Antibody Fv designs against 8-oxo-dGTP diphosphatase

A loop glutamate, with an arginine, a tyrosine and an aspartate of the starting antibody gathered around it, marks this site on 8-oxo-dGTP diphosphatase from Alphaproteobacteria. The surrounding surface is rich in glutamates and lysines. All structures and binding effects described here are computed, and none is measured.

Target sequence: MQITDPKNIKTVVCIALVNEDDHILLCQRPPKKHLSGLWEFPGGKVEKGETPENAVIREVKEELNIDISQKCIAPLTFTEFDYKNFYLLLLLYVCRKWEGEPQSMENNLLKWVKPNMLRKYKMPPADDALIYSIQDLF

Starting Fv: VH: QVQLVQSGAEVKKPGASVKVSCKAFGYTFTVRYIHWVRQAPGQGLEWVGWIDPDTGNTNYAQKFQGRVTMTRDTSISTAYMELSRLRSDDTAVYYCARRISRYDYLDIWGQGTMVTVSS VL: DIQMTQSPSSVSASVGDRVTIACRASESIGEQINWYQQRPGKAPQLLIYAADILGSGVPSRFSGSGSGTDFTLTINSLQPEDFATYYCQQSYDDPWTFGGGTKLEIK

Numbering runs sequentially along each chain and follows no antibody scheme, and the loop glutamate is target Glu47. Binder residues are marked heavy or light, and all others belong to the target. Each design is made from, and compared with, the baseline: the best design so far, beginning with the starting Fv.

Heavy R99Y, in CDR-H3, is predicted to weaken binding greatly. The arginine forms a salt bridge with target Glu47, and with tyrosine the Fv cannot be placed reliably. A neutral ring probably cannot stand in for a positive charge beside this glutamate.

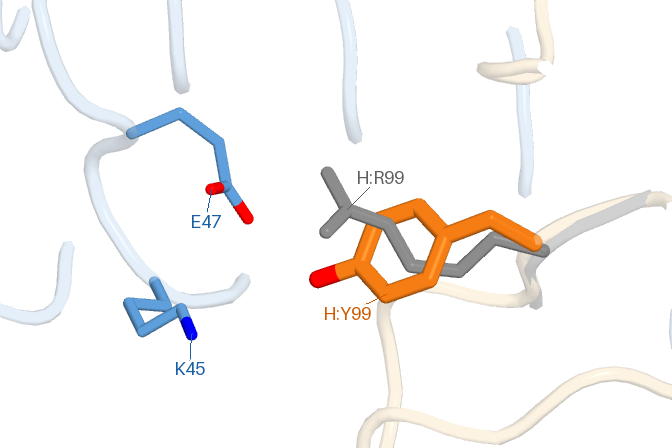
Heavy R99Y laid onto the baseline pose near target Lys45 and Glu47, with the old side chain gray, the new one orange and target residues blue. Each close-up shows one of several predicted models, with close polar atoms joined by dashes; the description keeps to bonds found in a majority of the models.

Heavy Y103F, also in CDR-H3, ranks lower. The tyrosine rests against target Arg29 and hydrogen bonds to Arg29 and Glu40. Phenylalanine keeps the packing but lacks the hydroxyl, and the bonds disappear. That loss seems to outweigh new contacts from heavy Asn59 to Lys48 and from light Ser28 to Asn85.

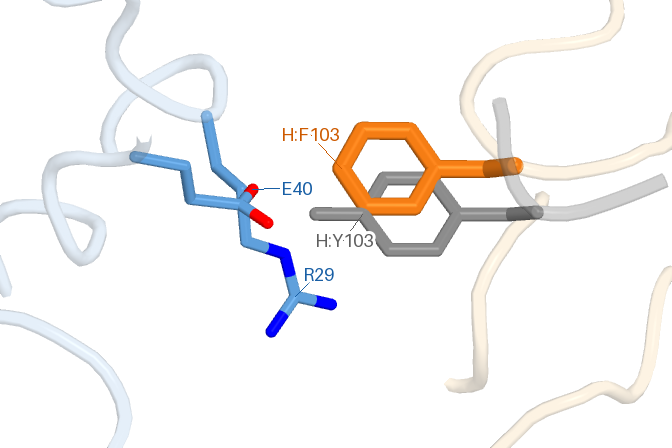
Heavy Y103F with target Arg29 and Glu40.

With heavy N57P in CDR-H2 and heavy Y103F together, predicted binding is much weaker. No dependable pose emerges. In the baseline, heavy Asn57 hydrogen bonds to the backbone of target Lys48, whereas proline has no donor and constrains its loop. Since heavy Y103F alone costs less, the proline probably adds to the damage.

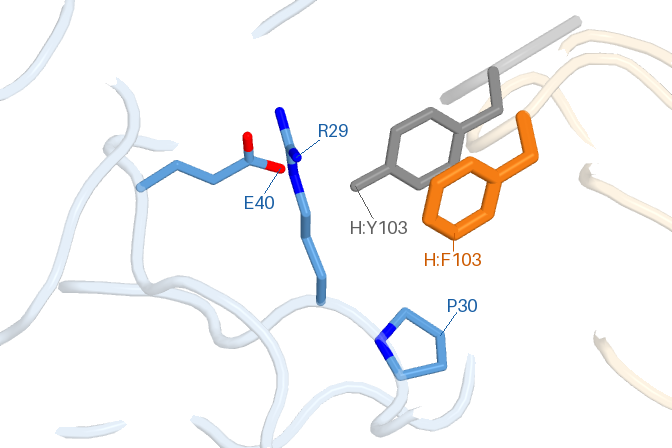
Heavy Y103F in the paired design, with target Arg29, Pro30 and Glu40.

Heavy W50L, in CDR-H2, makes the modelled interface deteriorate sharply. The tryptophan only grazes target Glu47 and Lys48, so its contacts do not explain why leucine leaves the pose uncertain. The large ring may support the neighbouring binder loops.

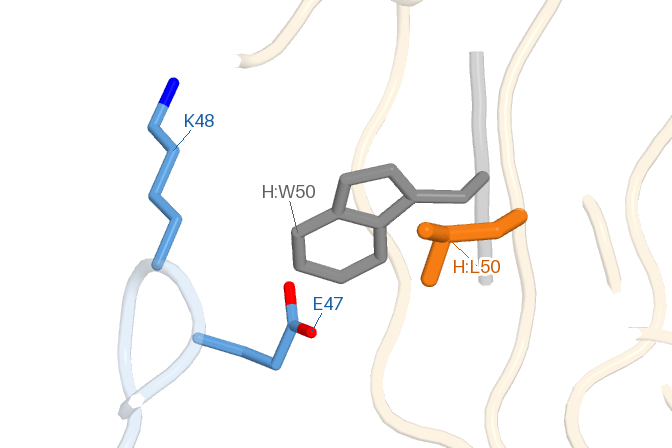
Heavy W50L beside target Glu47 and Lys48.

The design with heavy R102N in CDR-H3 is predicted to bind more weakly. Arginine lies along target Glu40 and forms salt bridges with Glu40 and Glu63. Asparagine yields no trustworthy placement, presumably because it has neither the reach nor the charge to join these acids.

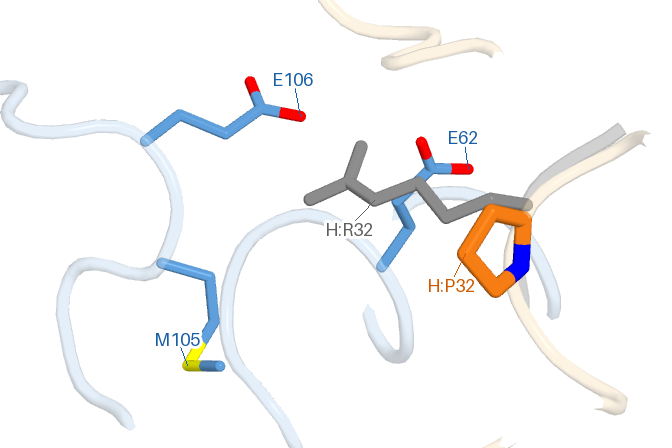
Heavy R102N among target residues including Glu40, Glu63 and Glu106.

Heavy D104W, further along CDR-H3, ranks far lower. The aspartate pairs with target Lys45, though it also sits near the like charge of Glu47. With tryptophan the pose is unresolved, suggesting that added bulk and a lost salt bridge cost more than any relief from repulsion.

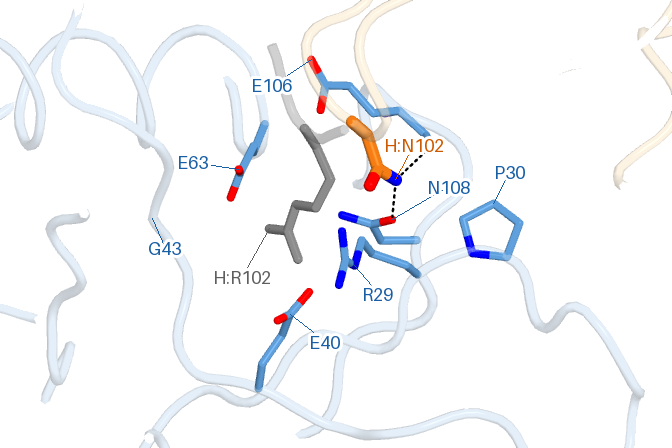
Heavy D104W with target Lys45 and Glu47.

Heavy V31W, in CDR-H1, leaves predicted binding much weaker. Valine fits against Lys61 on a target helix, while the tryptophan design has no convincing binding mode. The indole may simply be too large for the space.

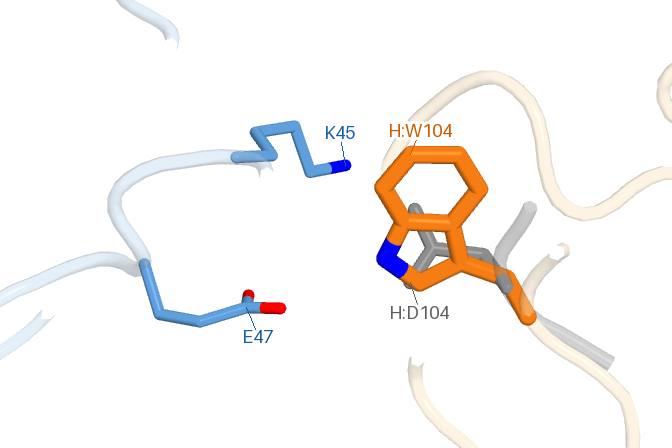
Heavy V31W near target Lys61, Glu62 and Asn65.

With heavy R99H, the modelled interface deteriorates severely. The arginine that pairs with target Glu47 is gone, and the placement becomes unreliable. Histidine is shorter and mostly uncharged at neutral pH, so this result, like the one for tyrosine, points to a need for a long, positive side chain.

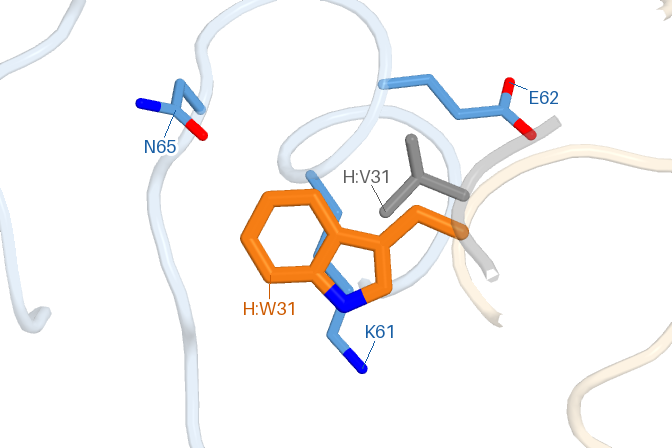
Heavy R99H laid onto the baseline pose beside target Glu47.

Heavy Y103N combined with light D52F, in CDR-L2, ranks far lower. The edits remove the tyrosine that bonds to target Arg29 and Glu40 and the aspartate that packs and forms a salt bridge with target Lys32. No clear pose remains, and the loss cannot be assigned to either edit alone.

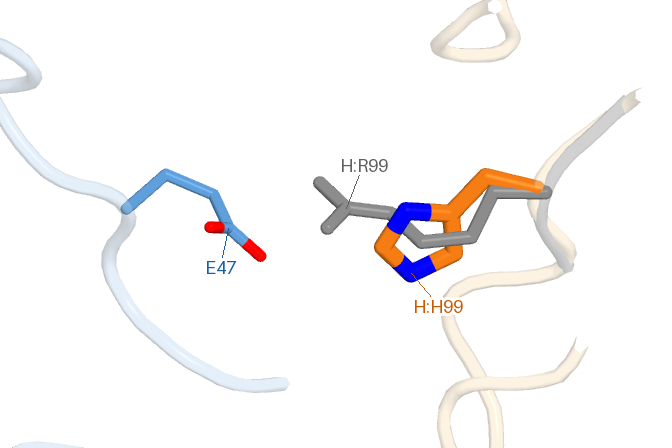
Heavy Y103N with target Arg29 and Glu40.

Light Y92F, in CDR-L3, is predicted to strengthen binding greatly and becomes the baseline. Either ring packs against target Lys10 and Phe86, with a hydrogen bond from the binder backbone to Lys10. Phenylalanine gives up the bond to the backbone of Asn85, while its own backbone gains one to Lys45. Losing the hydroxyl may let the loop settle more favourably, though this modest exchange does not fully explain so large a gain.

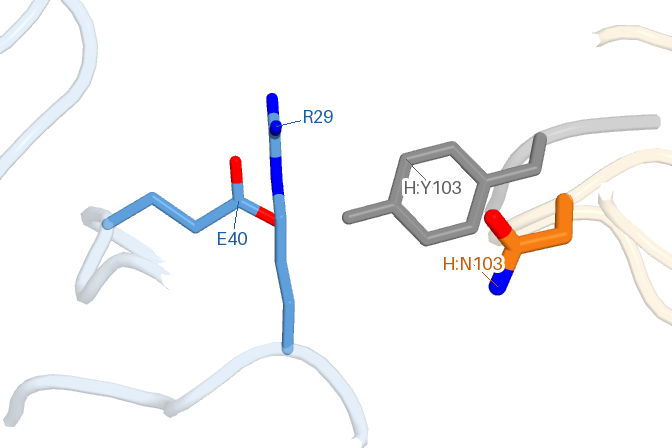
Light Y92F with target Lys10, Lys45, Asn85 and Phe86.

With heavy Y33F in CDR-H1 and light G30L in CDR-L1, the modelled interface improves, and both edits are carried forward. Heavy Phe33 lies against target Glu47 and Arg58 as the tyrosine does. Light Leu30 reaches Tyr83 and Phe86, where glycine makes no lasting contact. Elsewhere, heavy Asn57 gains packing with Gly49, and heavy Asp52 sits near the like charge of Glu50. Covering aromatic rings with leucine is a plausible source of the gain, but neither edit is tested alone.

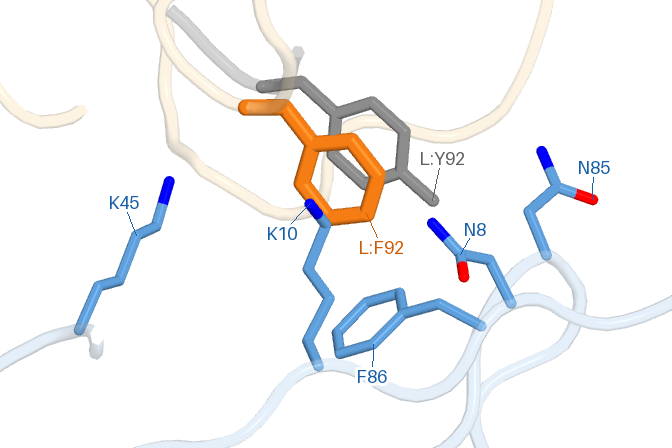
Heavy Y33F with target Glu47, Glu50, Arg58 and Glu62.

Heavy S101H, in CDR-H3, is predicted to weaken binding. Serine hydrogen bonds to target Glu62. Histidine keeps such a bond, adds a backbone bond and presses against Arg58 and Glu62, while heavy Arg32 gains a salt bridge with Glu62. Heavy Asn57 loses its packing with Gly49, but some like-charge approaches also vanish, so the contacts do not account for the decline. The larger side chain may strain the fit.

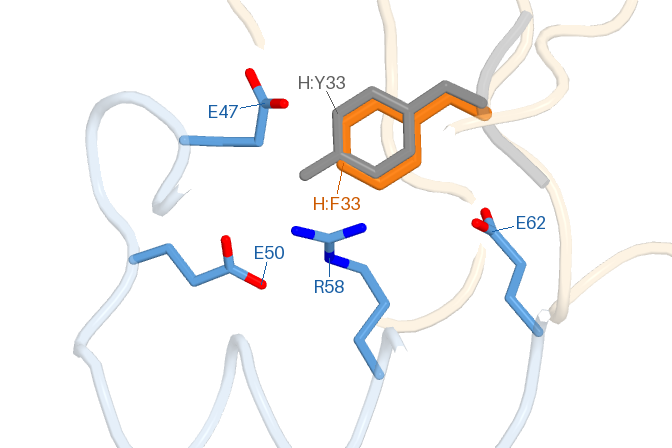
Heavy S101H with target Glu47, Arg58, Glu59 and Glu62.

Heavy F33S ranks far lower. Serine makes no persistent contact where the ring covers target Glu47 and Arg58, and heavy Asn57 loses its hold on Lys48 and Gly49. New hydrogen bonds from heavy Ser101 to Glu59 and from heavy Tyr103 to Arg29 apparently cannot make up for the missing packing.

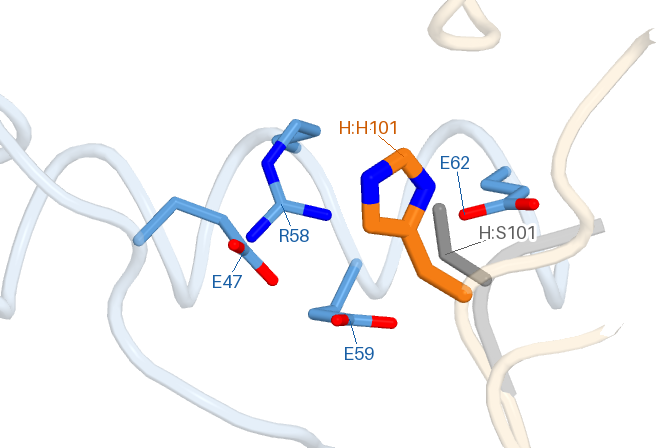
Heavy F33S beside target Glu47 and Arg58.

With heavy R32Y, in CDR-H1, the design is predicted to bind more tightly and becomes the baseline. Arginine offers a salt bridge to target Glu106 and a hydrogen bond to the backbone of Glu62. Tyrosine trades these for packing against Glu62, and heavy Arg102 now leans on Glu106. Since proline is tolerated here too, the charge appears dispensable, and the ring probably adds a closer fit.

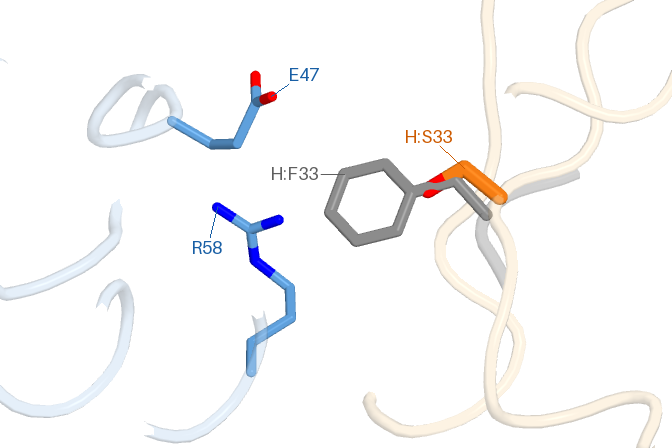
Heavy R32Y with target Glu62, Met105 and Glu106.

Heavy F33S, made on the baseline that now carries heavy Tyr32, is predicted to weaken binding greatly. The packing against target Glu47 and Arg58 again disappears, and heavy Asn59 loses its hydrogen bond to Lys48. Heavy Asn57 gains a bond to the backbone of Gly49, and heavy Ser101 one to Glu59, but neither these nor the neighbouring tyrosine seem to replace the ring.

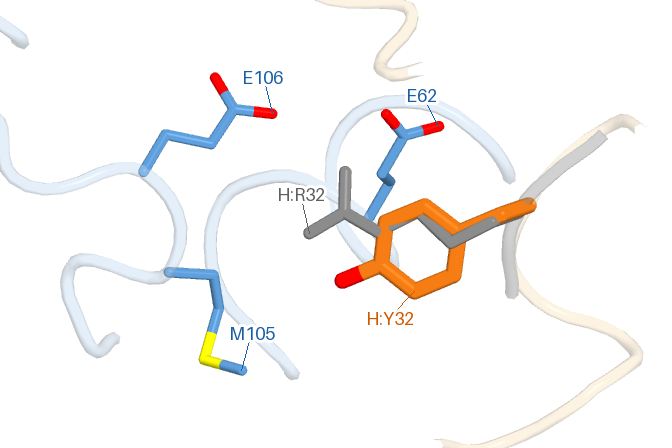
Heavy F33S with target Glu47 and Arg58.

Heavy R32P, the proline edit mentioned above, is made on the starting Fv between heavy W50L and heavy R102N, and it leaves predicted binding about unchanged. Proline only brushes target Glu62, giving up the arginine's contacts with Glu62 and Glu106. Heavy Ser101 gains a hydrogen bond to Glu59, heavy Arg102 loses packing against Glu40, and the edit is not kept.

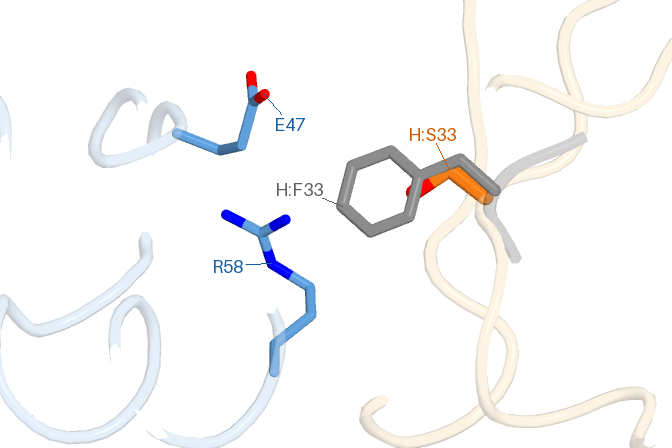
Heavy F33S near target Glu47 and Arg58.

The best design overall carries heavy R32Y and Y33F with light G30L and Y92F. It ranks far higher than the starting Fv, and its interface is modelled with confidence.

Final Fv: VH: QVQLVQSGAEVKKPGASVKVSCKAFGYTFTVYFIHWVRQAPGQGLEWVGWIDPDTGNTNYAQKFQGRVTMTRDTSISTAYMELSRLRSDDTAVYYCARRISRYDYLDIWGQGTMVTVSS VL: DIQMTQSPSSVSASVGDRVTIACRASESILEQINWYQQRPGKAPQLLIYAADILGSGVPSRFSGSGSGTDFTLTINSLQPEDFATYYCQQSFDDPWTFGGGTKLEIK

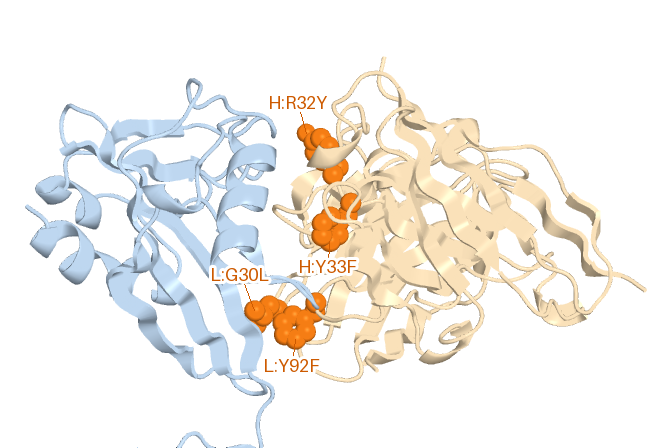
The final complex, with the target pale blue, the binder pale orange and the side chains that differ from the start as orange spheres.

Against this target, the predictions favor a CDR-H3 that matches the site's charges: heavy Arg99 for Glu47, heavy Arg102 for Glu40 and Glu63, and heavy Asp104 for Lys45. They also favor the hydroxyl of heavy Tyr103 near Glu40 and a small polar residue at heavy 101 near Glu62. Around this core they prefer rings, at heavy 32 against Glu62, heavy 33 against Glu47 and Arg58, and heavy 50. On the light chain they favor Phe92 against target Lys10 and Phe86, probably helped by light Leu30 over Tyr83 and Phe86. They argue against neutralising the CDR-H3 charges, shrinking heavy 33 or 50, adding bulk at heavy 31 or 101 and, less certainly, placing proline at heavy 57.